Nanobody designs against a putative HicB family nuclease

The nanobody covered an acidic, mostly helical surface on a putative HicB family RNase H-like nuclease from Alteromonadales, possibly one domain of the full protein. All structures and effects below came from computational prediction, and none was confirmed by experiment.

Target sequence: MKKILFAGLFLTLFSSVSYSEESQVELKQAPKEYVLAVLKTCQEYAVEDEIEKDELAKYLLSCVNDELESEDYFPIKVLPKI

Starting nanobody: QVQLVESGGGSVQAGGSLRLSCAASGYTRSIKVIGWFRQAPGKEREGVAALNILFDRTYYADSVKGRFTVSLDNAKNTVYLQMNSLKPEDTALYYCAAAKRAGRNYLPEERYDYWGQGTQVTVSA

Here is the predicted structure of the unmutated complex.
Amino acid sequence: MKKILFAGLFLTLFSSVSYSEESQVELKQAPKEYVLAVLKTCQEYAVEDEIEKDELAKYLLSCVNDELESEDYFPIKVLPKI
Amino acid sequence: QVQLVESGGGSVQAGGSLRLSCAASGYTRSIKVIGWFRQAPGKEREGVAALNILFDRTYYADSVKGRFTVSLDNAKNTVYLQMNSLKPEDTALYYCAAAKRAGRNYLPEERYDYWGQGTQVTVSA
């Protein structure tokens, strides 16, 4: 009885904290080599998706940052140069 | 990873209006296109409208141009389909769908990665 009540209080305390740990993941800076590999993949997608020249930079930045965020990396503001 | 929930379906008389909602949750930053599809009884599912979020472009099937409008509420992660001047032939199960990759213009059904369960729209004469 006492252990169950104590476990219940712990669960209540944890739930009452309401910190969104799943939404507050610590991010890291992506390695330059990894960003370049992702960029190459995104360039292939742009060809498949028939992205026009004047839209390419926005497409590539969005594509790269989707992958970076999925791996808990900070997004980049500027595409790396070849 | 992405869930889509349609709402706002129902019954209305011809000439009436309905607004459908598509609420997106999960990893929604990856979504580049939201499309609306419909399937009438005994017919193939067809594209109705789409919003390319990345390039801020819209597409409408000829059958709904001027009557239907797609829009986005970024704050609510919700896409709307405003349906005006409804006709009996608009009766169908309406689906929203999401694609992770933007194409040049519109995307064929096969390019959509996530699908809602559908909401029924019934337009009586």

Numbering runs sequentially along each chain, without an antibody scheme. The binder's CDR3 lay against the target's Tyr45, Glu48, Asp49 and the loop beginning at Glu50. CDR2 covered the target's helical Glu55, Lys58 and Tyr59, and CDR1 reached its Asp66 and Glu69. Every swap was made in the binder, on the current lead, which at first was the starting nanobody.

1. Y27N and L54W changed CDR1 Tyr27, which grazed the target's Asp66, Glu69 and Ser70, and CDR2 Leu54, which packed against Lys58 and Tyr59 and made a backbone hydrogen bond to Lys58. The design underperformed in silico. It had no reliable pose, and neither swap could be singled out.

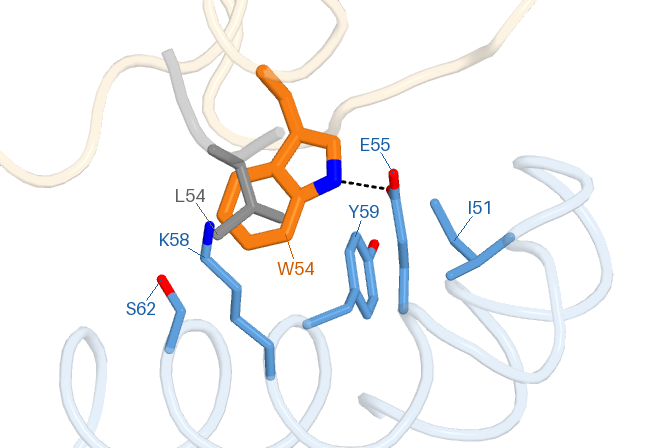
L54W near the target's Lys58, Tyr59 and Ser62, with the old side chain gray, the new one orange and target residues blue. Dashes in these pictures mark polar contacts in a single prediction; a bond that most other predictions lack is treated as absent in the text.

2. L54D was paired with R101I in CDR3, where Arg101 lay against the target's Tyr45 and Asp49 and formed salt bridges with Glu48 and Asp49. The pair was predicted to be deleterious. No dependable pose emerged, plausibly because removing a positive charge and adding a negative one both suit an acidic surface poorly.

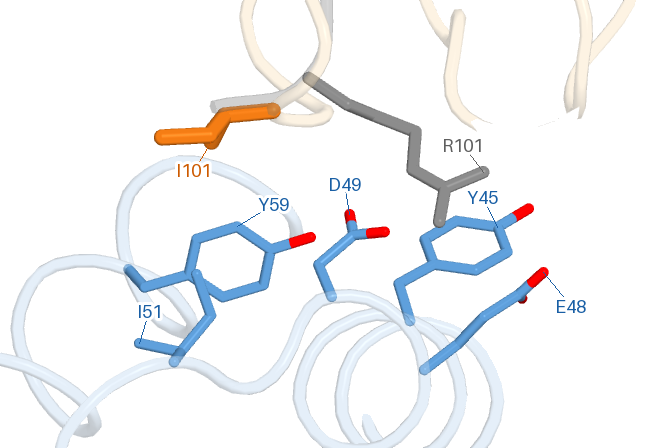
R101I near the target's Tyr45, Glu48 and Asp49.

3. S30T and L54Y replaced CDR1 Ser30, which brushed the target's Asp66, and Leu54 on Lys58 and Tyr59. The predicted effect was neutral, and the current lead stayed. Thr30 packed against Asp66, but Tyr54 only skimmed the helix and the binder's Arg57 lost its salt bridge to the target's Glu55. Gains and losses may have cancelled.

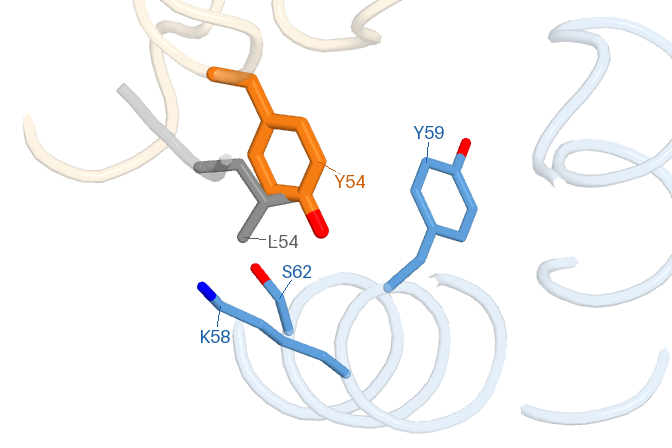
L54Y beside the target's Lys58, Tyr59 and Ser62.

4. F55Y and R101W altered CDR2 Phe55, which rested on the target's Glu55 and Tyr59, and Arg101, the partner of Glu48 and Asp49. This was a poorer predicted binder, with an uncertain pose. Tryptophan cannot form arginine's salt bridges, though the hydroxyl added at position 55 could also have contributed.

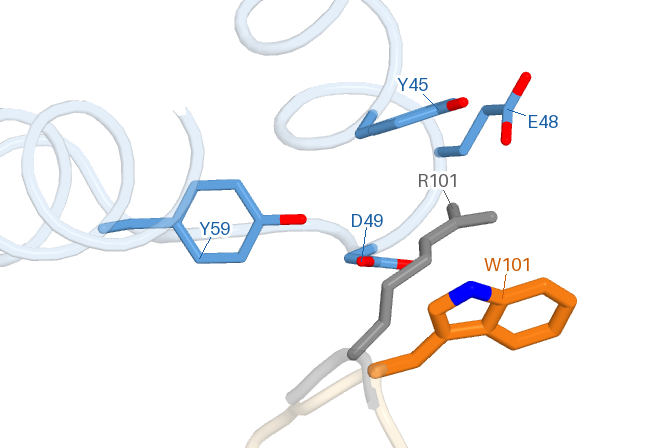
R101W, laid onto the earlier pose, near the target's Tyr45, Glu48 and Asp49.

5. F55W alone enlarged the ring lying against the target's Glu55 and Tyr59. The modelled interface deteriorated. Without a trustworthy pose, contacts could not explain why, though the larger ring may have fitted poorly with its neighbours in this design.

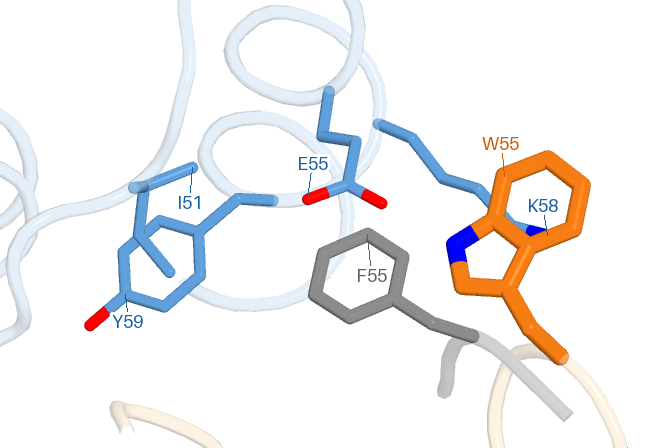
F55W, laid onto the earlier pose, among the target's Ile51, Glu55, Lys58 and Tyr59.

6. L54H put an imidazole where leucine had packed against the target's Lys58 and Tyr59. The swap was predicted to be deleterious, and the binder's placement became unclear. A polar ring may have been a poor substitute against the hydrocarbon parts of those side chains.

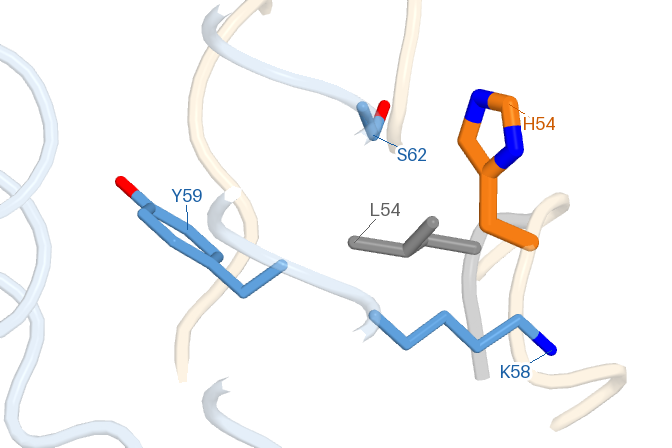
L54H, laid onto the earlier pose, beside the target's Lys58, Tyr59 and Ser62.

7. F55E exchanged the ring on the target's Glu55 and Tyr59 for a carboxylate. The design underperformed in silico and gave no convincing pose. Lost aromatic packing and repulsion from the target's Glu55 were both plausible causes.

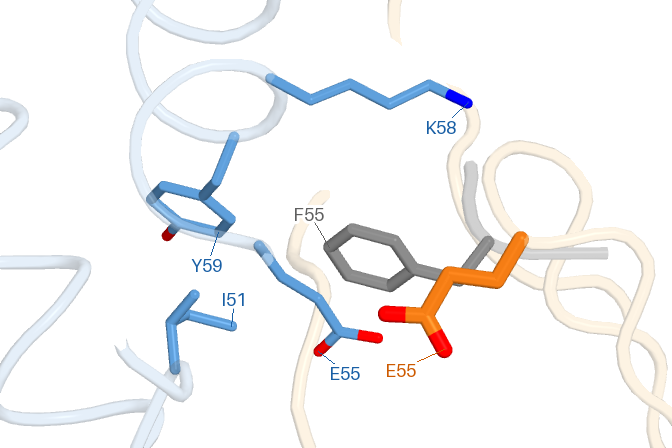
F55E, laid onto the earlier pose, near the target's Glu55 and Tyr59.

8. S30R and G103T replaced two small residues: Ser30, in slight contact with the target's Asp66, and CDR3 Gly103, which grazed Asp49 and Ile51. The result was a better predicted binder and became the current lead. Arg30 packed against Asp66, and Thr103 against Asp49. Both probably filled underused space, but their shares of the gain could not be separated.

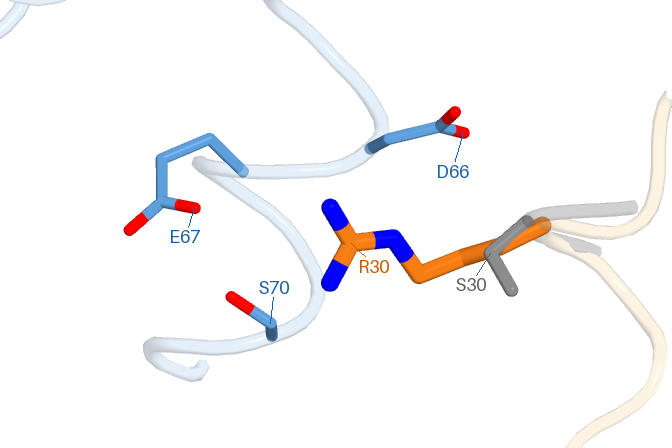
S30R near the target's Asp66, Glu67 and Ser70.

9. R104N shortened CDR3 Arg104. In the current lead, it shared a backbone-to-backbone hydrogen bond with the target's Asp49, lay against Glu52 and formed salt bridges with Glu52 and Glu55. The modelled interface improved greatly, and the swap was carried forward. Asn104 kept the backbone bond, packed against Glu50 and hydrogen-bonded to the Glu50 backbone and to Glu55. Elsewhere, the binder's Tyr27 gained a hydrogen bond to Glu69, its Leu54 shifted from Tyr59 to Ser62, and its Phe55 from Ile51 to Lys58. A short amide apparently seated the loop better than a long, flexible cation, even among acidic residues.

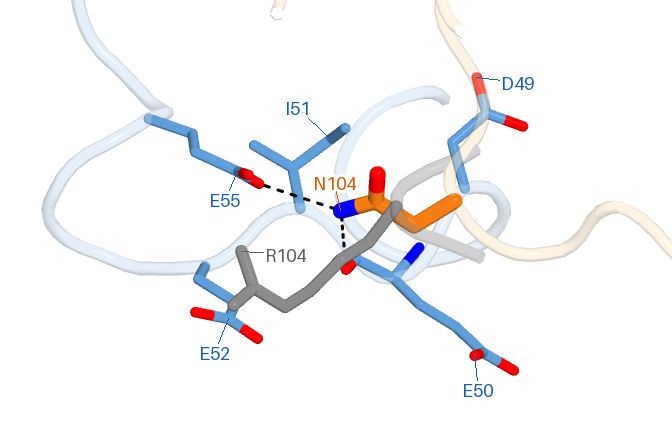
R104N beside the target's Asp49, Glu50, Glu52 and Glu55.

10. K32R and R101P changed CDR1 Lys32, salt-bridged to the target's Asp66, and Arg101, salt-bridged to Glu48 and Asp49. The design was a far poorer predicted binder, with no reliable pose. Proline was the likelier cause, since it removes a charge and constrains the backbone, but K32R was never tested alone.

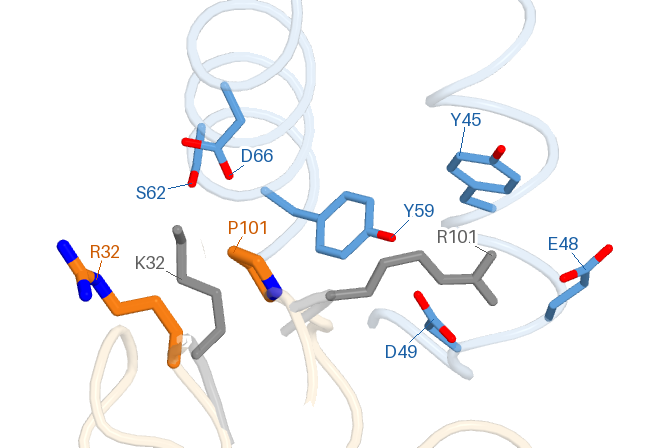
R101P and K32R, laid onto the earlier pose, with the target's Tyr45, Glu48, Asp49 and Asp66.

11. T103S and N104R altered Thr103, which by now both packed against and hydrogen-bonded to the target's Asp49, and Asn104, bonded to Asp49, Glu50 and Glu55. The pair was predicted to be strongly deleterious. Ser103 hardly reached Asp49, and Arg104 gained a salt bridge to Glu52 but lacked asparagine's hydrogen bonds to Glu50 and Glu55. The binder's Tyr27, Ala102 and Asn105 also lost contacts, suggesting a wider loosening.

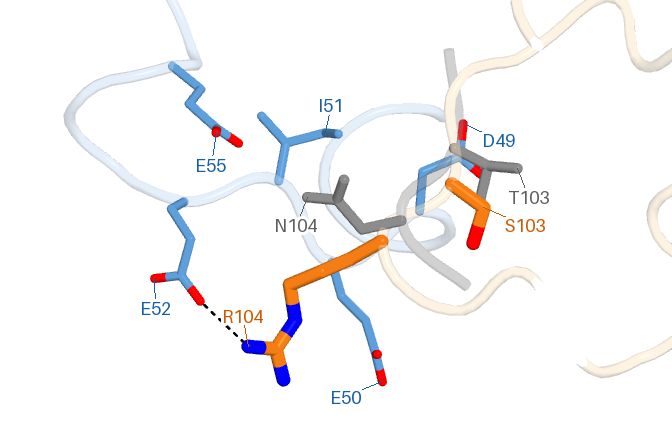
N104R and T103S beside the target's Asp49, Glu50, Glu52 and Glu55.

12. R29Q removed the charge of CDR1 Arg29, which paired with the target's Glu69, while N104R again replaced the amide bonded to Glu50 and Glu55. The modelled interface deteriorated sharply. Gln29 only brushed Asp66 and Glu69. Arg104 formed salt bridges with the target's Asp54 and Glu55, but the contacts that the binder's Tyr27, Leu54 and Phe55 had gained in design 9 disappeared. The return of arginine probably explained much of the loss, with the cost of R29Q unresolved.

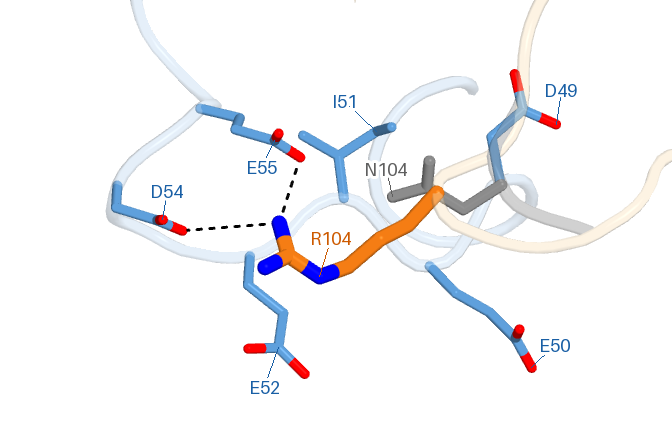
N104R near the target's Asp49, Glu52, Asp54 and Glu55.

13. R30H and R57A replaced Arg30, packed against the target's Asp66, and CDR2 Arg57, salt-bridged to Glu55. The design performed about equally in silico and was not carried forward. His30 still lay against Asp66, while Ala57 made no lasting contact. As in design 3, the Arg57 salt bridge appeared dispensable.

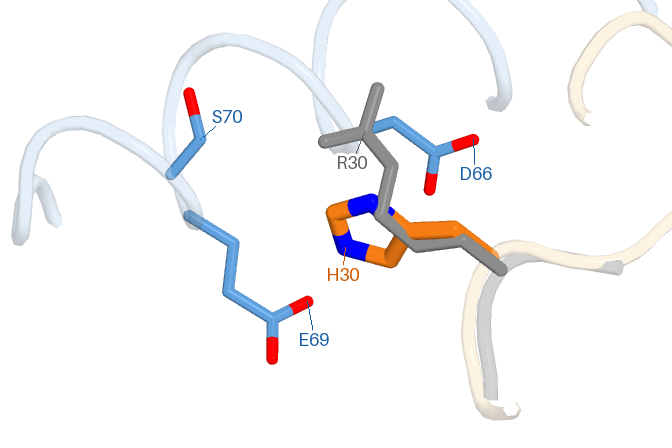
R30H near the target's Asp66, Glu69 and Ser70.

14. L54N put an amide of similar size in place of Leu54, which now packed against the target's Lys58 and Ser62. This gave a poorer predicted binder. Asn54 kept the backbone hydrogen bond to Lys58 but lost the packing, suggesting that nonpolar contact mattered here.

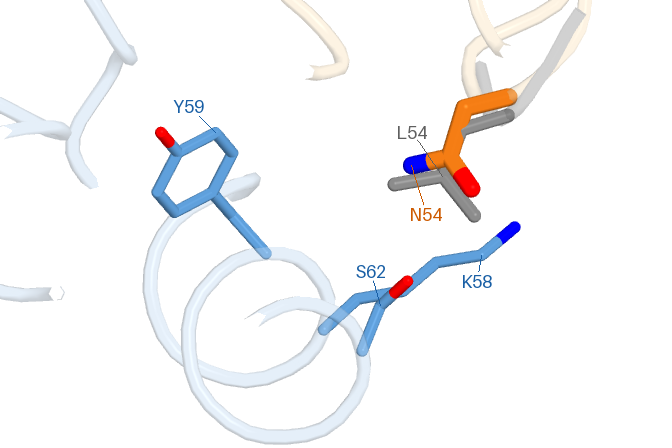
L54N beside the target's Lys58, Tyr59 and Ser62.

15. L54F and R101P changed the leucine on the target's Lys58 and Ser62 and the arginine on Tyr45, Glu48 and Asp49. The design underperformed badly in silico. Phe54 retained the packing, though not the backbone hydrogen bond. Pro101 made only glancing contact with Asp49, and the binder's Tyr27 lost its bond to Glu69. The missing Arg101 salt bridges were the likeliest explanation.

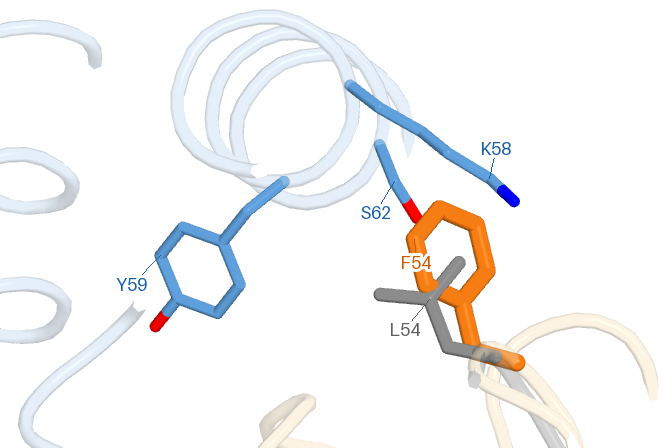
L54F beside the target's Lys58, Tyr59 and Ser62, with the old binder laid onto the new pose.

16. L54Q and F55W replaced Leu54, on the target's Lys58 and Ser62, and Phe55, on Glu55, Lys58 and Tyr59. Together they were predicted to be strongly deleterious. Gln54 merely grazed Ser62, and Trp55 lay against Ile51, Glu55 and Tyr59. Neither packed against Lys58 any longer, which may have loosened CDR2.

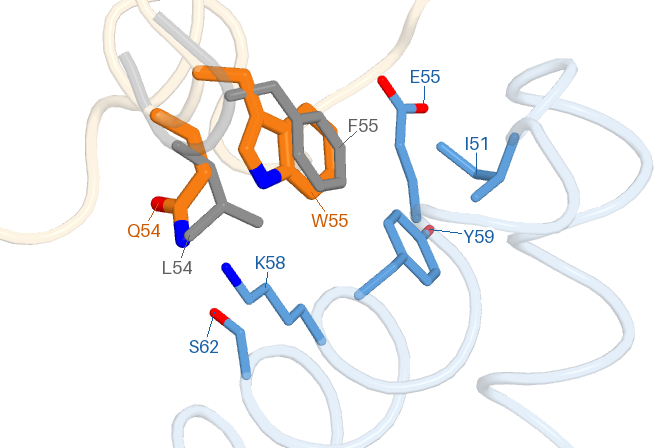
F55W and L54Q among the target's Ile51, Glu55, Lys58, Tyr59 and Ser62.

17. L54F and F55W changed the same pair of residues, both packed against the target's Lys58. The design outperformed the current lead in silico and replaced it. Phe54 lay against Lys58 and Ser62, without the backbone hydrogen bond, and Trp55 against Glu55 and Lys58. Only position 54 differed from design 16, so phenylalanine was clearly favored over glutamine beside Trp55, probably for its nonpolar packing. Because F55W alone had been deleterious in the starting nanobody, its value appeared to depend on its surroundings.

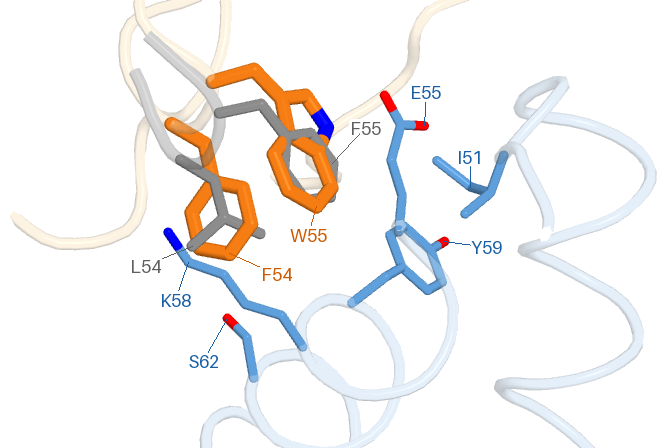
F55W and L54F among the target's Glu55, Lys58, Tyr59 and Ser62.

Design 17 was the best overall, carrying S30R, L54F, F55W, G103T and R104N. It was a far better predicted binder than the start, with a confidently modelled interface.

Final nanobody: QVQLVESGGGSVQAGGSLRLSCAASGYTRRIKVIGWFRQAPGKEREGVAALNIFWDRTYYADSVKGRFTVSLDNAKNTVYLQMNSLKPEDTALYYCAAAKRATNNYLPEERYDYWGQGTQVTVSA

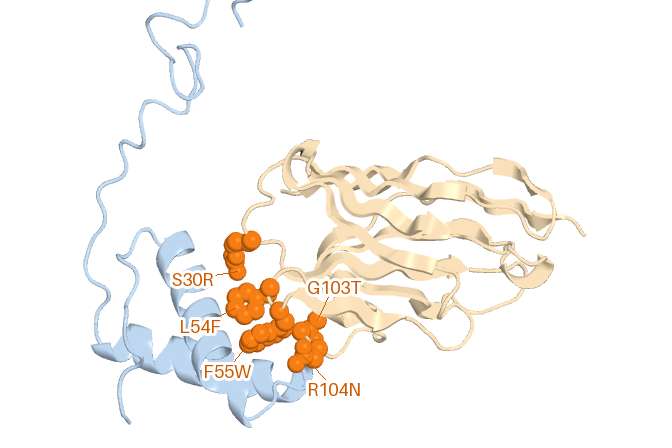
The whole final complex, with the target pale blue, the binder pale orange and side chains that differ from the start as orange spheres.

For this target, the predictions favored a CDR3 fitted closely around its Asp49. That meant binder Arg101 pairing with Glu48 and Asp49, Thr103 against Asp49, and above all a short amide at 104 bonding to the Glu50 backbone and Glu55. In CDR2, they favored nonpolar packing on the target's Lys58, best supplied by Phe54 and Trp55 together. In CDR1, the best design had Arg29, Arg30 and Lys32 facing the target's Glu69 and Asp66, although a design with His30 and Ala57 did about as well as its parent. The predictions argued against replacing Arg101, which fared poorly in every pairing tried, and against histidine, amides or an acid at 54, glutamate at 55 and arginine at 104. Even on this acidic surface, positive charge appeared useful only where it fitted.